Engineer: The target is a Cupin 2 conserved barrel domain-containing protein from Chloroflexota: MYDKASSELMIDNNDVRIMIWSFEANQSTGLHKHEYDYVVVPCKTGQLNIITENENMTSDLIIHQPYHRKKGVEHEVVNNGDSFMQFIEIEIKS

The starting nanobody is: QVQLVESGGALVQPGGSLRLSCAASGFTFSGAIMRWYRQAPGKEREWVAGIGAFGSDIKYEDSVKGRFTISRDDARNTVYLQMNSLKPEDTAVYYCAKPVMRGYPYEYDYWGQGTQVTVSS

Folding the sequences together gives this model.
Amino acid sequence: MYDKASSELMIDNNDVRIMIWSFEANQSTGLHKHEYDYVVVPCKTGQLNIITENENMTSDLIIHQPYHRKKGVEHEVVNNGDSFMQFIEIEIKS
Amino acid sequence: QVQLVESGGALVQPGGSLRLSCAASGFTFSGAIMRWYRQAPGKEREWVAGIGAFGSDIKYEDSVKGRFTISRDDARNTVYLQMNSLKPEDTAVYYCAKPVMRGYPYEYDYWGQGTQVTVSS
């Protein structure tokens, strides 16, 4: 149903993997499970939907206000809005 | 549209030097990892060197370390491979590549057409 969102890999070494995710309208990461703890740094203020097995939640992202999540989260991130969204994702491999 | 165009390949004698260039377009170049690969006749394509966003995180395959230097000019959207002390085993088609991810978990590479480097006496 959704088109695939894309990312640029920025850094990928033994310590971290850093990528920037870009979402046009109706684009999705696909369902995935995070194998590392990670930090998200929003590049725009706006909304994305977080879809899990049980919920479809609207997440408000605020430019330059990062947040941290523990590994093991299984979800899909979707842009159901009308405008481009973007964030940097920093996976911490240790 | 992502486009990668390699140039600079030539026939050189052992011990010689070449600089390869890869002109890139269709993406935010300064923020992307760029890599060089090579493929010798009858062999699989192998990674040679990589450079991260803004010139960070430079890495080399062991057999080229100390002889090859990867660099980037973000103003010209170009990545370079300076190859010194060339040996016959460096003979290959050299490719630049740009990894992307289209959804999780699959990484893709965009590839150029390659440029031939031949090291022979």

Where is the site?

Analyst: It lies mostly on target strands, including S7 to D12, R17, M19 to W21, H32, H34, Q86 and E89, with K4, N13 and T29 in loops. All structures and binding effects here are computed, not measured. Nanobody numbering is sequential, and the template is the best design so far.

Engineer: What does Y104F do in the binder's CDR3?

Analyst: The start has no reliable pose, so Y104's contacts are unknown. The variant scores below it and is also unplaced. The lost hydroxyl may matter.

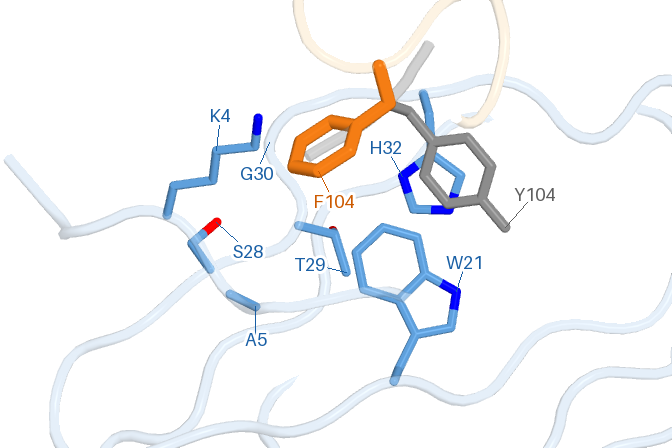
Y104F, with the old side chain gray, the new one orange, and target residues including W21, T29 and H32 blue. Here and below, any dashes link polar atoms that lie close in one sampled model; some don't hold up in repeat predictions, and the text doesn't count them.

Engineer: And Y106S, in the same loop?

Analyst: Y106's partners are equally uncertain. Serine is predicted to be deleterious, with no dependable pose to explain why.

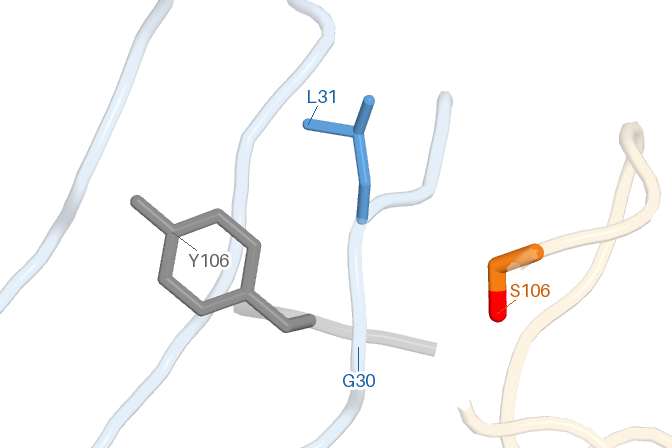
Y106S with target G30 and L31, the old binder laid onto the new pose.

Engineer: What about reversing a CDR3 charge with E107R?

Analyst: E107 has no assignable contacts. The variant is superior by the score and becomes the template. A credible pose appears, with R107 against target L9 and salt-bridged to D12. Glutamate probably repelled that aspartate.

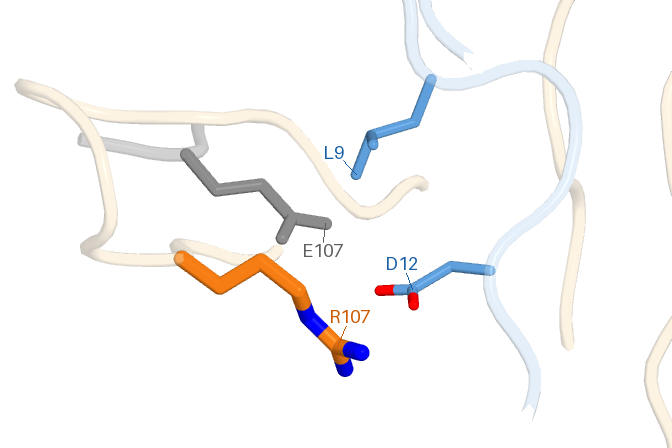
E107R with target L9 and D12.

Engineer: How does S56K fare in CDR2?

Analyst: S56 only grazes target I11. Lysine is computed to be strongly unfavorable, and the pose becomes uncertain. A long, charged side chain may fit poorly beside that hydrophobic residue.

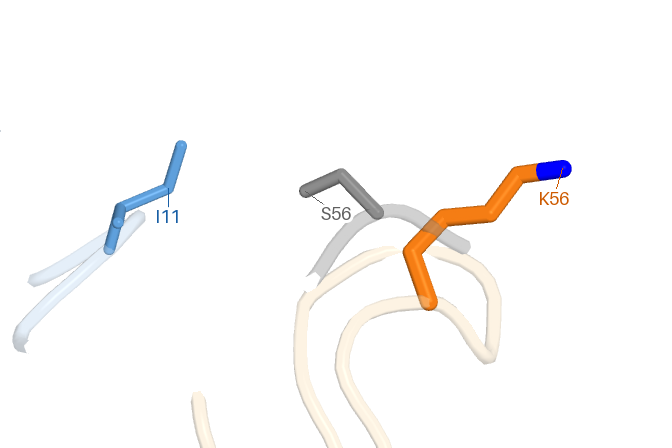
S56K with target I11.

Engineer: And P99V in CDR3?

Analyst: P99 rests against target L9. Valine scores far below the template, leaving no reliable pose. Both residues are nonpolar, so proline's restraint on the loop backbone may be what counts.

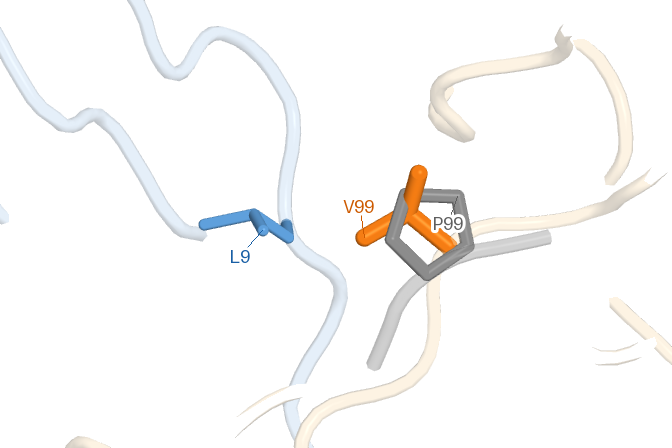
P99V with target L9.

Engineer: What happens with Y104W?

Analyst: In this template, Y104 lies against target H32, K33, H34 and E91, hydrogen bonding to E91 and the E35 backbone. The variant is predicted to bind much more weakly, and its placement is unclear. Tryptophan is bulkier and probably cannot reproduce the phenol's hydrogen bonds.

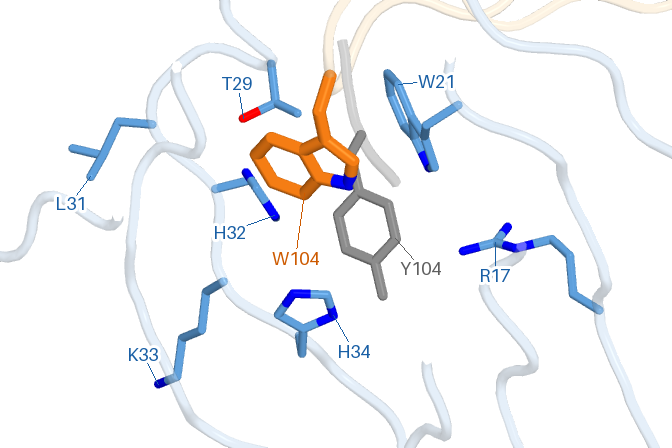
Y104W with target residues including W21, H32, K33 and H34.

Engineer: And F54L in CDR2?

Analyst: F54 just brushes target M10. Leucine is far inferior by the score, with no trustworthy pose. So light a contact does not explain so large a loss.

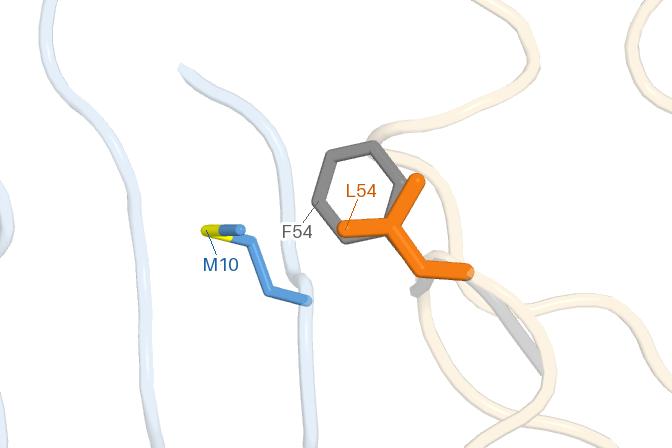
F54L with target M10, the variant laid onto the earlier pose.

Engineer: What does K98E do in CDR3?

Analyst: K98 forms a salt bridge with target E8. The reversal is predicted to be highly deleterious. No clear pose survives, plausibly because two carboxylates would now face each other.

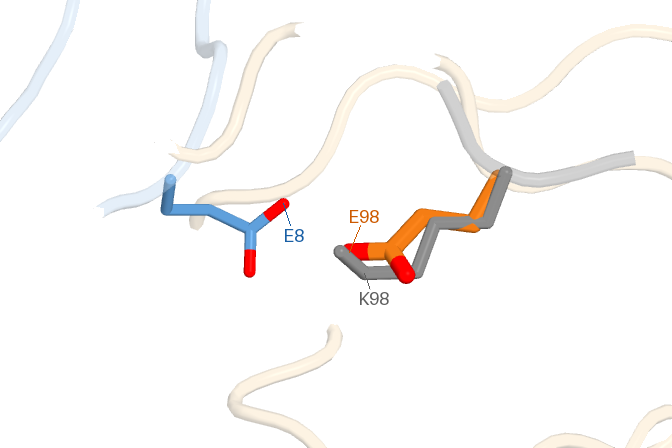
K98E with target E8, the variant laid onto the earlier pose.

Engineer: How about A32I in CDR1?

Analyst: A32 sits against target E8. Isoleucine scores far below alanine and leaves the binder without a settled position. There may be no room for a branched side chain.

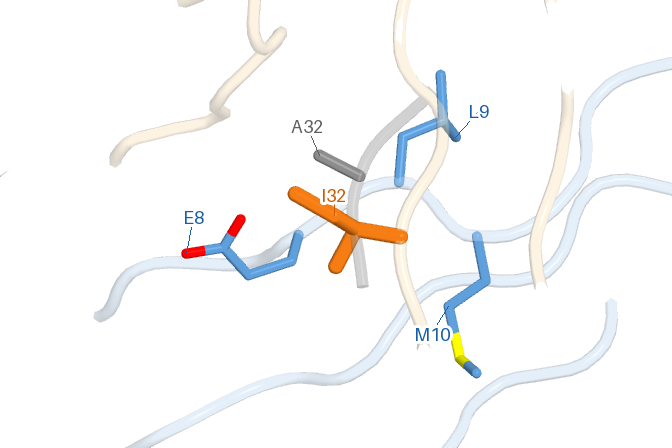
A32I with target E8, L9 and M10.

Engineer: And next door, I33Y?

Analyst: I33 makes a backbone-to-backbone hydrogen bond with target L9 and lies along L9 through D12. Tyrosine is computed to be very unfavorable. The pose is unresolved, but the larger ring might push the paired backbones apart.

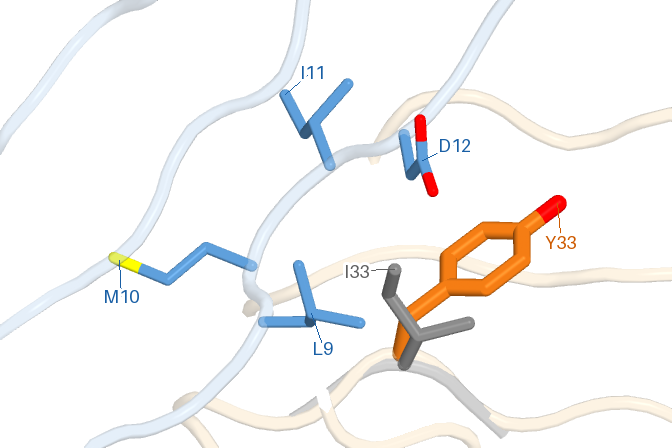
I33Y with target L9 through D12, the variant laid onto the earlier pose.

Engineer: What does Y104L give?

Analyst: It replaces the tyrosine that contacts target H32 through E35 and E91. Predicted binding is much weaker, with no dependable pose. Phenylalanine, tryptophan and leucine all lack the phenolic hydroxyl, which suggests that hydrophobic bulk alone is insufficient here.

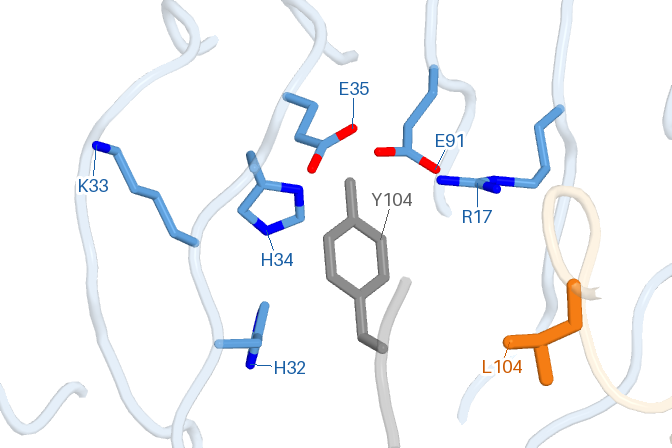
Y104L with target R17, H32 through E35 and E91, the variant laid onto the earlier pose.

Engineer: What about G31Y in CDR1?

Analyst: G31 makes only glancing contact with target E8, L9 and M10. The variant scores far above the template and replaces it, carrying G31Y/E107R. Y31 lies against target E8 and I20, although binder A32 loses its E8 contact. The ring probably covers strand surface that glycine leaves exposed.

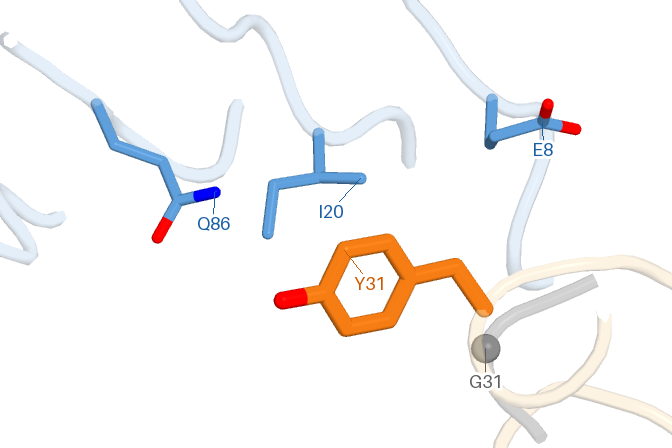
G31Y with target E8, I20 and Q86.

Engineer: And D57Y in CDR2?

Analyst: D57 contacts target I11 and hydrogen bonds to N13. Tyrosine is predicted to be strongly deleterious, and the binder cannot be placed reliably. The short carboxylate likely meets N13 in a way the long ring cannot.

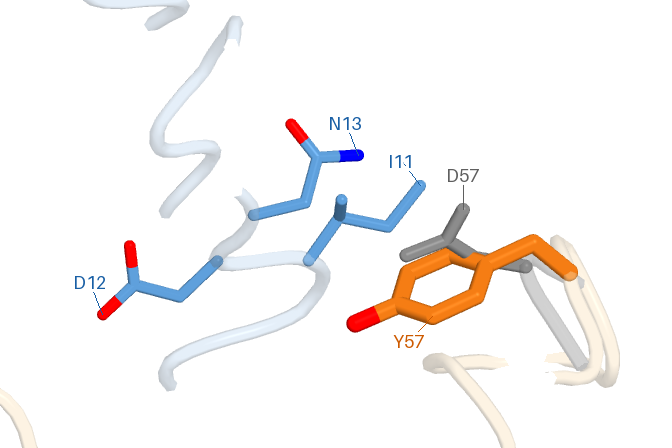
D57Y with target I11, D12 and N13, the variant laid onto the earlier pose.

Engineer: How does P105D fare in CDR3?

Analyst: P105 scarcely reaches target E35. Aspartate is computed to be favorable, so the template becomes G31Y/P105D/E107R. D105 has no persistent target contact, but other binder residues shift. A32 regains target E8, and the backbones of G103 and Y104 gain hydrogen bonds to target S7 and R17, respectively. Y104 loses its earlier bonds to R17 and the E35 backbone, and binder M101 leaves R17. The benefit seems indirect, perhaps because the loop resettles without proline.

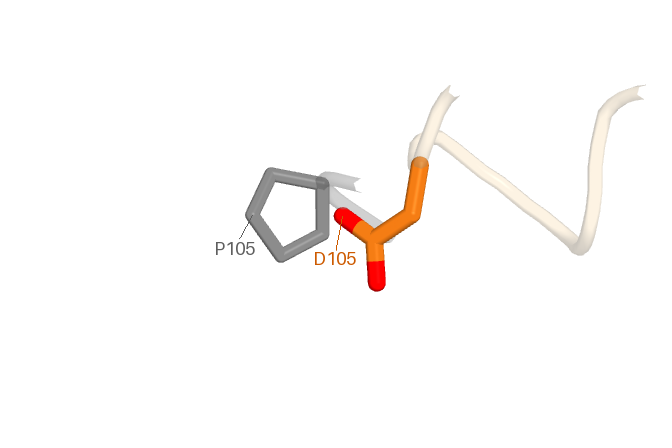
P105D, the old binder laid onto the new pose, with no target residue close enough to draw.

Engineer: And G103L in that loop?

Analyst: G103 has that backbone hydrogen bond to target S7. By the score, leucine is far inferior. It reaches target W21 and H32, and binder M101 regains R17, but binder P99 and M101 both lose target L9, while A32 loses E8. The added side chain appears to pull the loop off the strand.

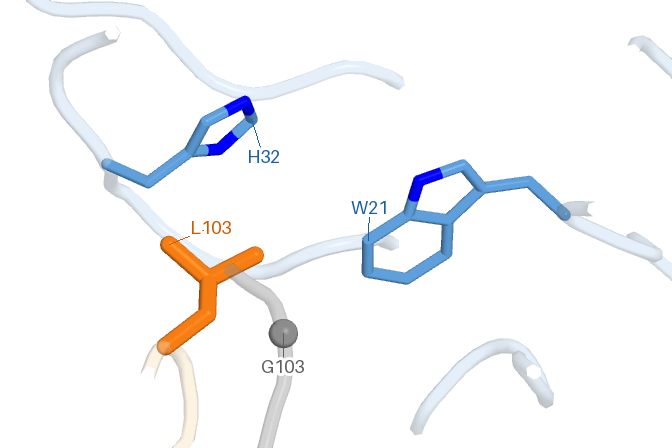
G103L with target W21 and H32, the old binder laid onto the new pose.

Engineer: What does F27N do in CDR1?

Analyst: F27 only skims target E8. The variant is predicted to bind more weakly, and N27 holds no steady contact. Binder R35 gains a hydrogen bond to the target D12 backbone, but F54 loses its packing with target M10, and G103 and Y104 lose hydrogen bonds to target S7 and H32. Phenylalanine may support the binding loops from within.

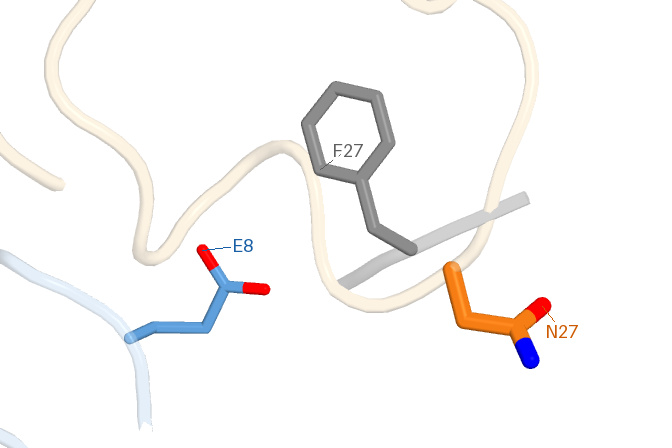
F27N with target E8.

Engineer: How about A32L?

Analyst: A32 touches target E8 in this template. Leucine scores far below it. L32 keeps that contact, binder Y31 and K59 gain target M10 and N13, and M101 pairs backbones with target S7. However, binder F54, D57 and P99 lose their packing against target M10, I11 and L9. As with isoleucine, extra bulk probably disturbs how the binder sits.

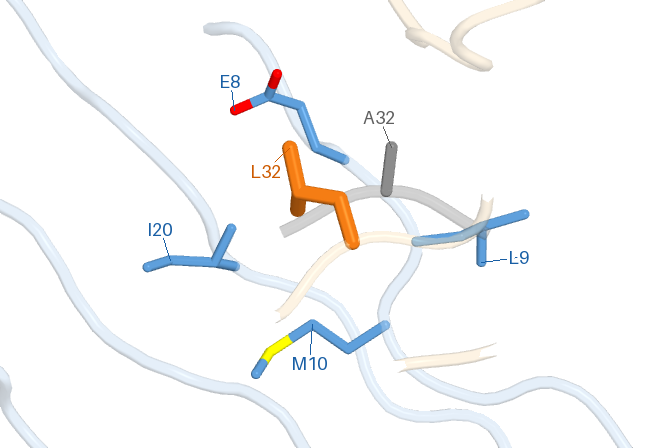
A32L with target E8, L9, M10 and I20.

Engineer: And R102Q in CDR3?

Analyst: R102 has marginal contact with target K4. The substitution is predicted to be neutral, and the template keeps arginine. Glutamine touches K4 just as lightly, suggesting that neither side chain contributes much.

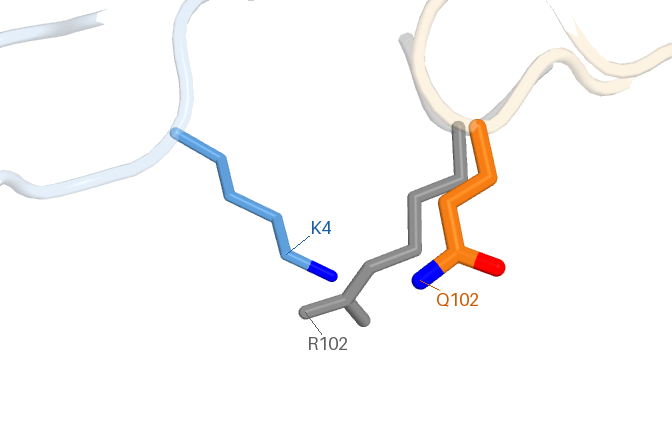
R102Q with target K4.

Engineer: Which design is best overall?

Analyst: G31Y/P105D/E107R scores far above the start and has a confidently predicted interface: QVQLVESGGALVQPGGSLRLSCAASGFTFSYAIMRWYRQAPGKEREWVAGIGAFGSDIKYEDSVKGRFTISRDDARNTVYLQMNSLKPEDTAVYYCAKPVMRGYDYRYDYWGQGTQVTVSS

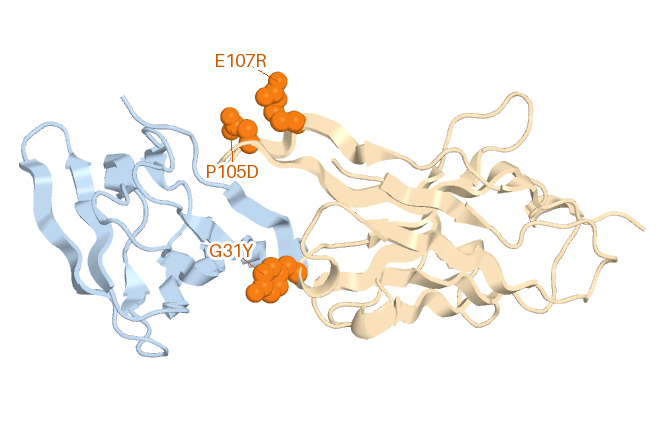
The final complex, with the target pale blue, the binder pale orange, and the G31Y/P105D/E107R side chains as orange spheres.

Engineer: What does this target want from a binder?

Analyst: The predictions favor a close fit along the target strand from S7 to D12. Binder I33 and A53 pair backbones with target L9 and M10, while nonpolar I33, F54, P99 and M101 cover those residues. Positive side chains at binder 98 and 107 suit the acidic strand, although R107's bridge to D12, seen on its introduction, is not among the final contacts. An aromatic ring at 31 covers target E8 and I20, and a short polar D57 meets target N13.

In CDR3, they favor aspartate over proline at 105 and tyrosine at 104. In the final model, that tyrosine nestles among target M19, W21, T29, H32, H34 and E89, hydrogen bonding to H32 and E89. They disfavor added bulk at binder 32, 33, 56, 57 and 103, a negative charge at 98, and the replacements tried for F27, F54, P99, Y104 and Y106, even where direct contact looks light or uncertain.